Substitutions in an antibody Fv directed at an Xre/MbcA/ParS antitoxin domain

The starting design is a 234-residue antibody Fv modelled against the helices and adjoining loops of an antitoxin Xre/MbcA/ParS toxin-binding domain-containing protein from Gammaproteobacteria. All structures and binding changes here are computed predictions, not laboratory observations.

Target sequence: MTGTFDVRYAKALEHAERVLGGRRVAERWMLTPRLGLEGRRPVDLLGNQEDFELLETFLQRIEYGVYH

Starting design: VH: EVQLVQSGAEVKKPGASVKVSCKASGYTFTSYYMHWVRQAPGQGLEWIGYINPSDGYTTYRRKFQGRVTMTADTSTSTVYMELSSLRSEDTAVYYCARLNSDSLSDPVEAYWGQGTLVTVSS VL: DVQVTQSPSSLSASVGDRVTITCRSSQSLDDPDVFSLLSWYLHKPGKAPQLLIYEVSNRASGVPDRFSGSGSGTDFTLTISSLQPEDFATYYCQQQYLRLYTFGQGTKVEIK

Predicted complex (target, then binder):
């Protein structure tokens, strides 16, 4: 049975993998505090929709910064 | 024990396409990305892109976007790279490679195919 | 696009010399929120490239301890502390910046 947290985790991990270029590095990235998230770990933003959207936006900004 | 075995040399005319294969053995094919890298005569190594065999996701270097297509066949553990609209500057040895960047395993290792010479001449 | 530039393009040295090759990236590797890796490869004519150094300073399996890597930010160095005859080769730095991979143009090391 997949909960809302599990659905968000799967989506965030797939997005992070495609931005960062590796599954294992994306898993490590999800567990590490991030300056751009005010020191929060990405995995800790999966508990509600507002924080999840902040994480997804953060990933998009990282990717955008590489190509621009 | 890891082996990447590529298809043989190809001679093509400008404007044609080429499809190079890379058969993997000795490891779990879907657990690692497969990269393609080329080296033109007298030049250095040039990264083309990669494919994730588990879901088919690809990333290509910008200069190849629109001309390169990579595919994977999990039933044969084979990756293909197709390059279209060939030009004389596409003459190169093309390598498939399992690079270290997708692995957190210890020890870290990289594996390369033997290379496939693609010659584009009129 | 990320650009990676090696220096020098070629060098000649004697057995026993200390050799230093530098690699400069247009994109810093120090951003703690961005995954980025720098590796060094050795490439001899007729052979596949061989991984020497990964993650800036870690030697790959089987690589002699005369090879070392260092650096941060945009500037990275491969050092061969005592050059051996088998070290004649072209050396490449390779940056992964997120999902993008870039090789330097190479440094050819010739033994005098």
């Amino acid at each position: 049975m997949t909960g809302t947290f599990d659905v968000r985790y799967a989506k965030a991990l797939e997005h992070a993998e495609r931005v960062l270029g590796g599954r294992r590095v994306a898993e490590r990235w999800m567990l590490t505090p991030r300056l751009g998230l005010e020191g929060r770990r990405p995995v800790d933003l999966l508990g509600n929709q507002e924080d999840f959207e902040l994480l997804e936006t953060f990933l998009q900004r990282i990717e955008y910064g590489v190509y621009h | 024990e890891v082996q990447l075995v590529q298809s043989g040399a190809e001679v093509k005319k400008p404007g044609a396409s080429v499809k190079v294969s890379c058969k993997a053995s000795g490891y779990t094919f879907t657990s690692y990305y497969m990269h393609w890298v080329r080296q033109a005569p007298g030049q250095g190594l040039e990264w083309i892109g990669y494919i994730n065999p588990s879901d088919g996701y690809t990333t290509y270097r910008r200069k190849f976007q629109g001309r390169v297509t990579m595919t994977a066949d999990t039933s044969t553990s084979t990756v293909y790279m197709e390059l279209s609209s060939l030009r004389s500057e596409d003459t190169a040895v093309y390598y498939c490679a399992r690079l270290n960047s997708d692995s957190l395993s210890d020890p870290v290792e990289a594996y390369w195919g033997q290379g496939t010479l693609v010659t584009v001449s009129s | 696009d990320v650009q990676v530039t090696q220096s020098p393009s070629s060098l000649s040295a004697s057995v026993g010399d200390r050799v230093t090759i530098t690699c400069r990236s247009s994109q810093s590797l120090d951003d703690p929120d961005v995954f980025s890796l720098l590796s060094w490869y050795l490439h001899k004519p007729g052979k596949a490239p061989q991984l020497l150094i990964y993650e800036v300073s870690n030697r790959a399996s089987g690589v002699p301890d005369r090879f070392s890597g260092s650096g941060s930010g945009t500037d990275f160095t491969l050092t061969i502390s005592s050059l051996q005859p088998e070290d004649f080769a072209t050396y490449y730095c390779q940056q992964q910046y997120l999902r993008l991979y870039t090789f330097g143009q190479g440094t050819k090391v010739e033994i005098k």

Binder residues are marked HC (heavy chain) or LC (light chain), and numbering is sequential along each chain, not by an antibody scheme.

HC Y33 hydrogen bonds to target E17 and covers target G21 and G22, while CDR-H2 meets target R18 and CDR-H3 rests on target R24 and R28. CDR-L1 lies along the target loop from R34 to G36. CDR-L3 covers target I62, V66 and Y67, with LC R99 forming a salt bridge to target E63. Each mutant is compared with its parent, the best design up to that point.

1. The first mutant combines HC Y33F and LC L98Q. The tyrosine touches target E17, G21 and G22, and the leucine sits against target I62 and V66. The pair is predicted to be severely damaging and is dropped. No reliable pose emerges, so contacts cannot show which substitution is responsible.

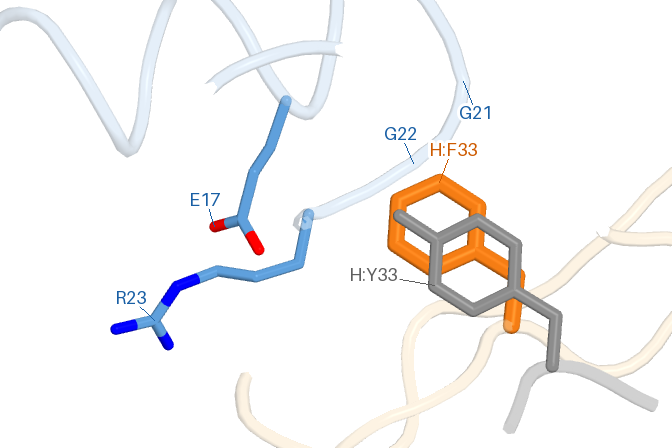
HC Y33F, with the old side chain in gray, the new one in orange and target E17, G21, G22 and R23 in blue. Here and below, any dashes link polar atoms that lie close in one sampled model; the text goes by what most predictions agree on, which may be fewer bonds.

2. HC Y57I replaces a ring lying on target R18, and LC L98D replaces the leucine on target I62 and V66. This mutant underperforms in silico by a wide margin and cannot be placed with confidence. Burying a carboxylate in a hydrophobic patch is a plausible cause, though the HC change may contribute.

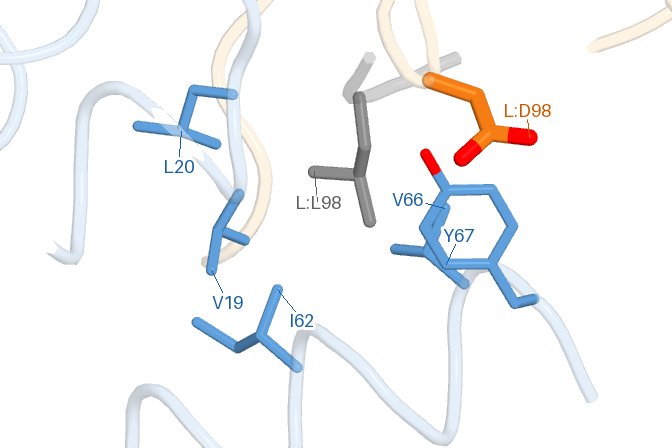
LC L98D among target V19, L20, I62, V66 and Y67.

3. LC L98I alone swaps the leucine touching target I62 and V66 for its isomer. It is predicted to be tolerated, with no gain, so the parent stays. The isoleucine meets target V19, L20 and V66, while LC V34 picks up target I62. Hydrophobic coverage seems simply to be redistributed.

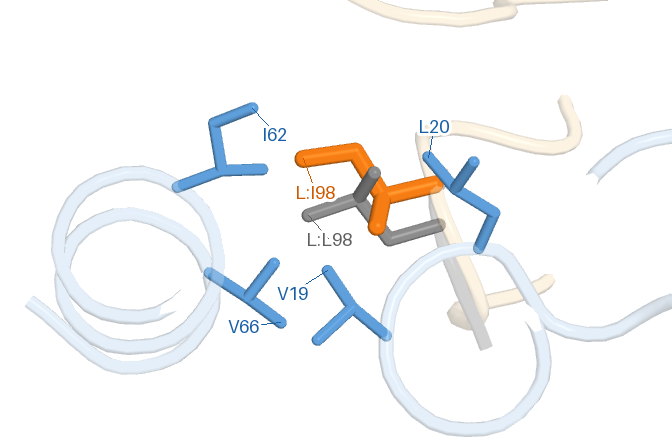
LC L98I beside target V19, L20, I62 and V66.

4. HC Y33F, at the contact with target E17, G21 and G22, now comes with LC Y97V, where the tyrosine leans on target V66. The mutant performs on a par with the parent in silico and is not kept. The phenylalanine touches all three neighbours without the hydrogen bond, and the valine only grazes target V66. The HC Y33 hydroxyl thus looks dispensable, which casts suspicion on LC L98Q in mutant 1.

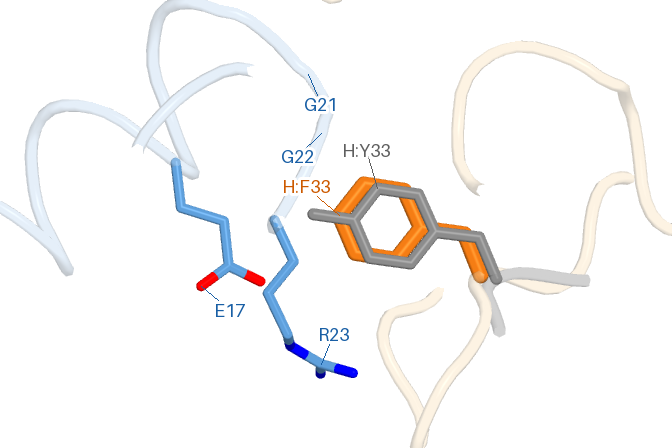
HC Y33F near target E17, G21, G22 and R23.

5. HC Y50N removes a ring resting on target G21. The predicted effect is neutral, leaving the parent in place. The asparagine makes no lasting contact, but LC L98 and LC R99 gain interactions with target Y67, which may offset a minor loss.

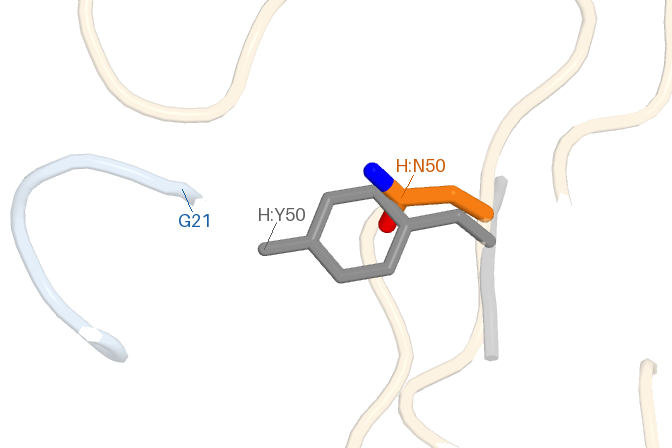
HC Y50N next to target G21.

6. LC V34M lengthens a side chain that only brushes target R34 and I62. It is predicted to be advantageous, and this mutant becomes the parent. The methionine settles against target I62, probably because it spans a gap that valine cannot. CDR-L3 also gains contacts with target Y67, although LC Q96 loses its hydrogen bond to the target L20 backbone.

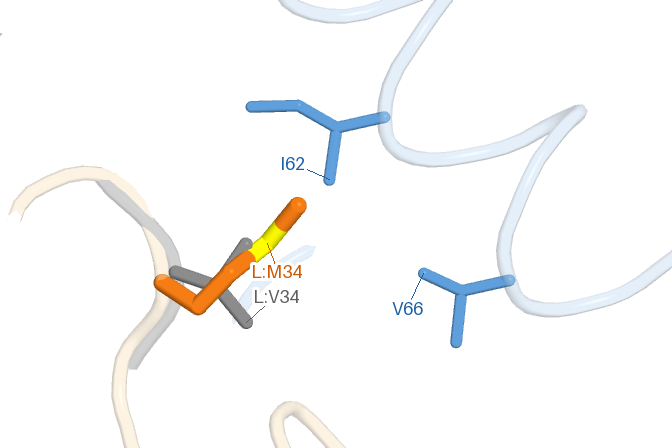
LC V34M with target I62 and V66.

7. HC D106Y and LC D33V replace two aspartates. The first forms a salt bridge with target R24, and the second hydrogen bonds to the backbone of target L35 and G36 while contacting target W29, R34 and F58. The combination underperforms in silico and is discarded. The tyrosine finds no stable partner, the valine moves to target V25 and R28, and LC M34 loses target I62. Either the lost bridge or the displaced CDR-L1 could be responsible.

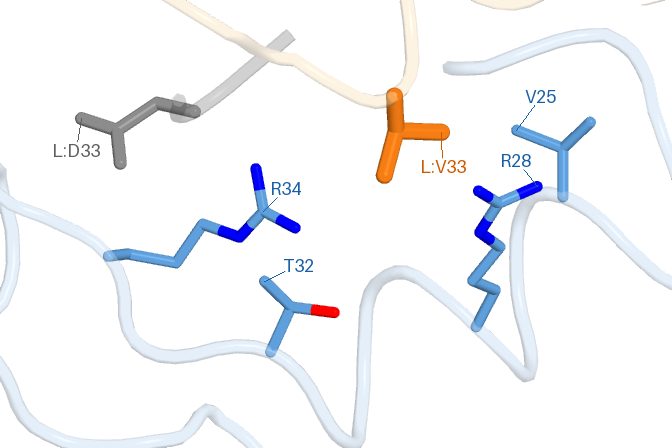
LC D33V, with the old binder overlaid on the new pose, near target V25, R28, T32 and R34.

8. LC M34F puts a ring in place of the methionine on target I62. The substitution is predicted to be damaging, so methionine stays. Phenylalanine still reaches target I62 and contacts appear elsewhere, but LC D33 loses its packing against target R34 and L35. A rigid ring may fit only by disturbing its neighbours.

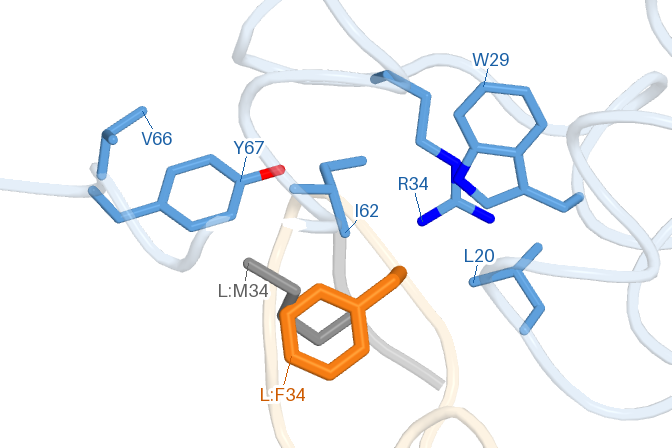
LC M34F amid target L20, W29, R34, I62, V66 and Y67.

9. LC F35L changes the phenylalanine lying against target V25. It is predicted to be tolerated and is not carried forward. Leucine touches target L20 and V25, suggesting that this contact needs no aromatic ring.

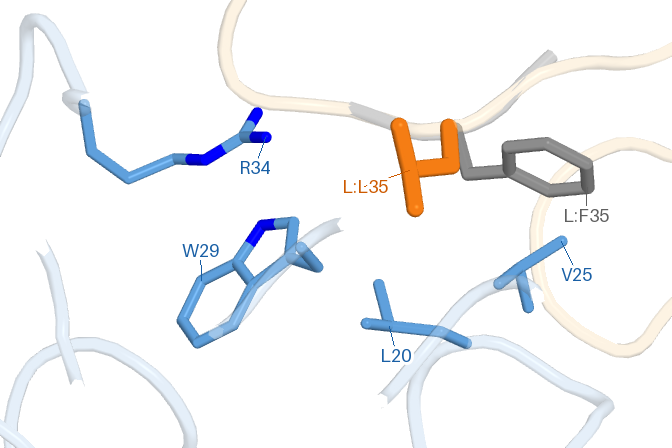
LC F35L beside target L20, V25, W29 and R34.

10. LC F35E replaces that same ring on target V25 with an acid. The mutant outperforms the parent in silico and takes its place. Glutamate lies against target V25, R28, W29 and R34 and forms a salt bridge with the last, while CDR-H3 gains hydrogen bonds to target R24 and E27. The glutamate's methylenes probably preserve packing as its charge complements this arginine-rich surface.

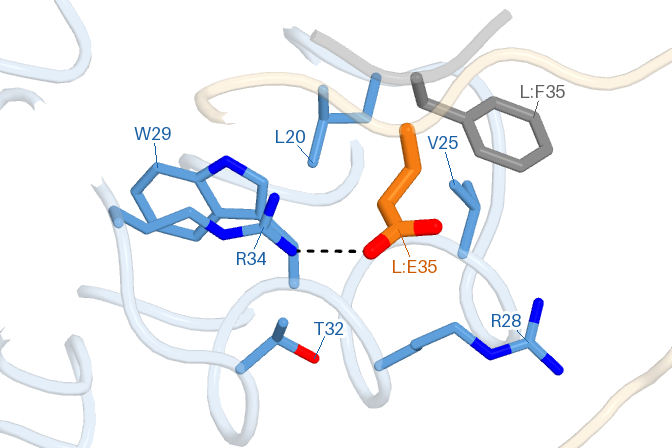
LC F35E with target L20, V25, R28, W29, T32 and R34.

11. HC Y33E alters the tyrosine on target E17, G21 and G22, and LC E35G removes the side chain bridging to target R34. Together they are predicted to be strongly damaging, and neither is kept. HC E33 sits near the like charge of target E17, and the glycine scarcely reaches the target. Repulsion and the lost bridge probably both count, in unknown shares.

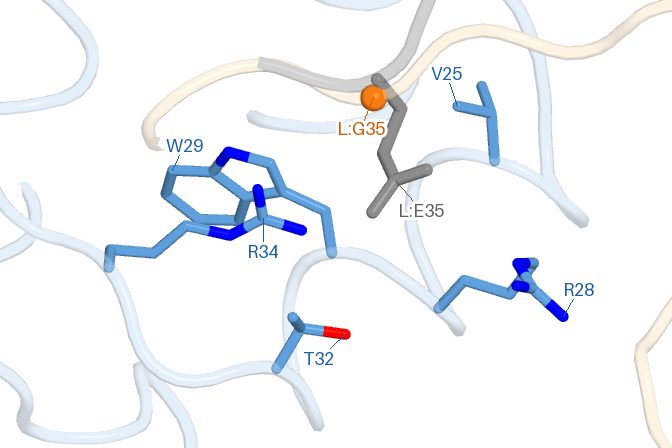
LC E35G facing target V25, R28, W29, T32 and R34.

12. LC D33N neutralizes the aspartate bonded to the backbone of target L35 and G36. Predicted binding is essentially unchanged, and the parent stays. Asparagine keeps both hydrogen bonds and the contact with target F58, so shape and hydrogen bonding appear to matter more here than charge.

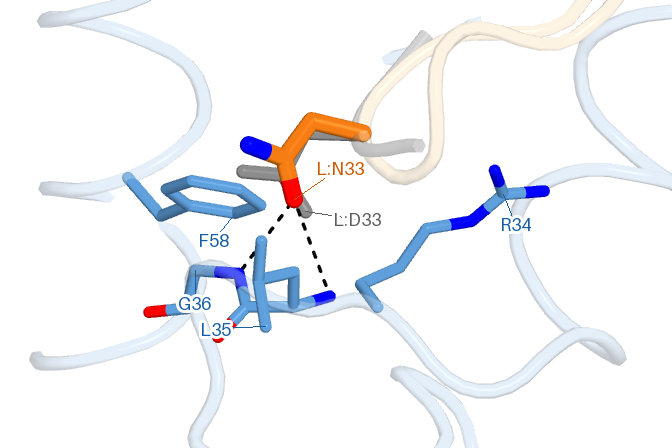
LC D33N alongside target R34, L35, G36 and F58.

13. LC E35A trims the glutamate that touches target V25, R28 and W29 and pairs with target R34. This mutant underperforms in silico and is set aside. Alanine contacts just target L20 and V25. As a single substitution, it supports the idea that glutamate's reach and charge are useful.

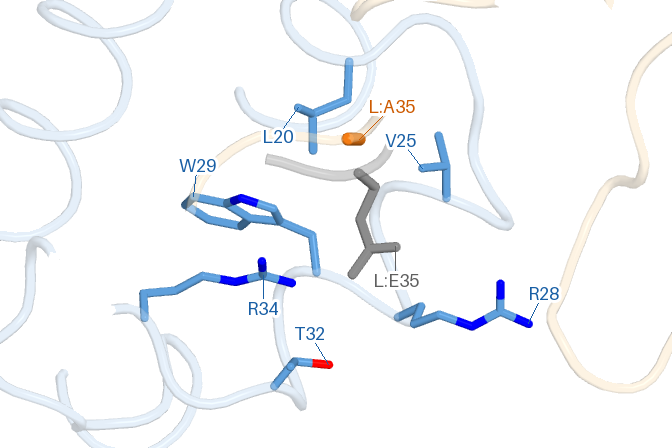
LC E35A near target L20, V25, R28, W29, T32 and R34.

14. HC L104G removes a side chain spread over target R24, E27 and R28, at a residue whose backbone bonds to the first two. The change is predicted to be damaging, and leucine is retained. Glycine makes only glancing contact with target R24, and a salt bridge from HC D106 to that arginine apparently cannot compensate. Leucine likely supplies packing and steadies the loop.

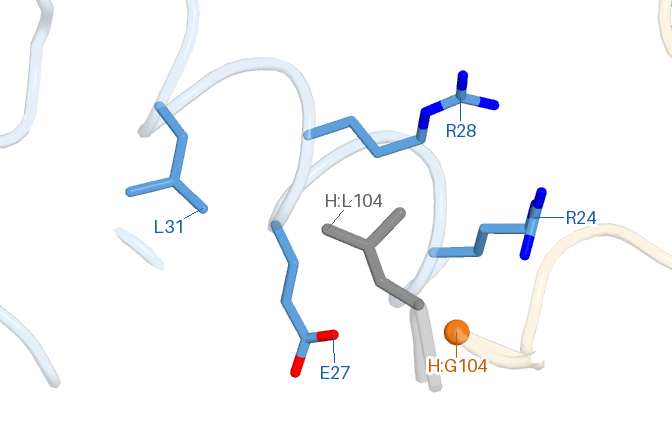
HC L104G with target R24, E27, R28 and L31.

15. HC Y57W enlarges the ring resting on target R18. In silico it ties with the parent, which stays. Tryptophan lies on the same arginine, so the extra surface seems to find nothing more to do.

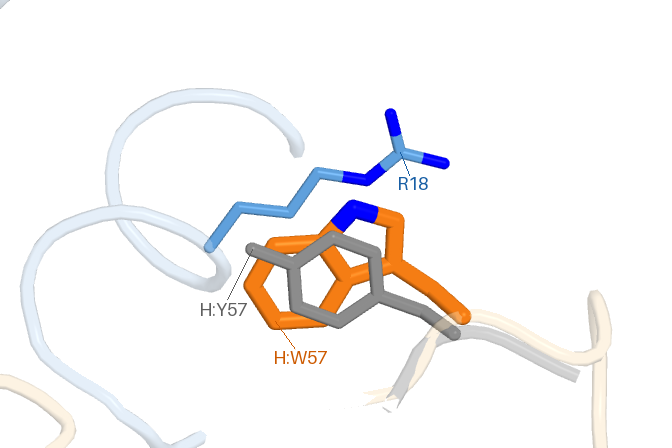
HC Y57W beside target R18.

16. LC D33L puts a similarly sized hydrophobe where aspartate bonds to the backbone of target L35 and G36. It is predicted to be damaging and is dropped. Leucine shifts to target V25, R28 and W29, and LC P32 and LC M34 lose their hydrogen bonds to target R34. The resemblance to mutant 7 suggests that a polar side chain here anchors CDR-L1.

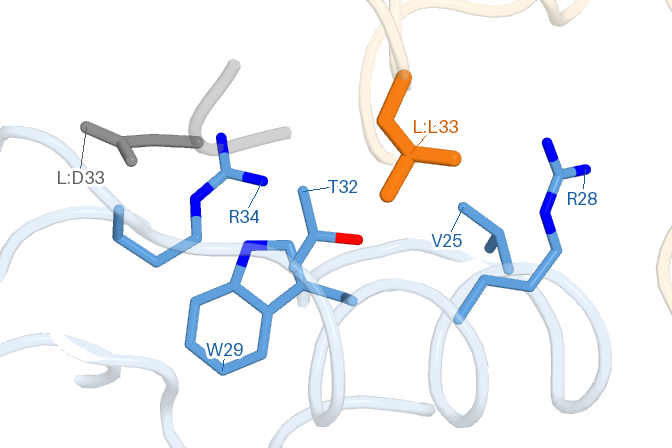
LC D33L, with the old binder superimposed on the new pose, near target V25, R28, W29, T32 and R34.

17. HC D55R reverses a charge that pairs with target R18 but lies close to target E14, and LC L98G removes the leucine on target L20, I62 and V66. The mutant outperforms the parent in silico, and both substitutions are kept. Arginine forms a salt bridge with target E14. Glycine makes little contact, while LC M34 moves from target I62 to target L20 and V66. Turning repulsion into attraction may help, and methionine may cover for the missing leucine, but neither substitution is tested alone.

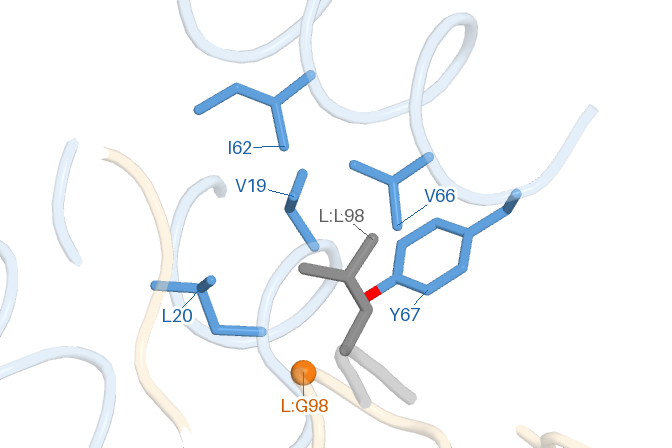
LC L98G among target V19, L20, I62, V66 and Y67.

The best design is mutant 17, carrying HC D55R, LC V34M, LC F35E and LC L98G. It far outperforms the starting design in silico, with moderate confidence in the predicted interface.

Final design: VH: EVQLVQSGAEVKKPGASVKVSCKASGYTFTSYYMHWVRQAPGQGLEWIGYINPSRGYTTYRRKFQGRVTMTADTSTSTVYMELSSLRSEDTAVYYCARLNSDSLSDPVEAYWGQGTLVTVSS VL: DVQVTQSPSSLSASVGDRVTITCRSSQSLDDPDMESLLSWYLHKPGKAPQLLIYEVSNRASGVPDRFSGSGSGTDFTLTISSLQPEDFATYYCQQQYGRLYTFGQGTKVEIK

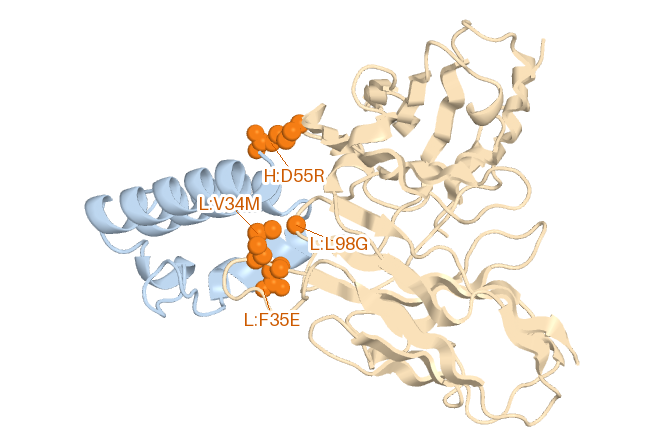
The whole final complex, with the target in pale blue, the binder in pale orange and side chains that differ from the start as orange spheres.

For this target, the predictions favor a CDR-L1 with three distinct kinds of side chain. LC 33 should be aspartate or asparagine, bonding to the backbone of target L35 and G36. LC 34 does best with a flexible methionine reaching the hydrophobic patch around target L20, I62 and V66, and LC 35 with a glutamate facing target R34. The predictions also favor leucine at HC 104, across target R24, E27 and R28, and an aromatic ring at HC 33 over target G21 and G22. Arginine at HC 55, opposite target E14, is favored together with glycine at LC 98. LC R99 pairs with target E63 in both the starting and final models, though its importance is untested.

There appears to be some latitude at HC 50 and LC 97, and either tyrosine or tryptophan serves at HC 57. The predictions argue against hydrophobes at LC 33, phenylalanine at LC 34, and very small residues at LC 35 or HC 104. On the weaker evidence of double mutants, they also discourage an acid at HC 33 beside target E17, and glutamine or aspartate at LC 98 against the hydrophobic patch.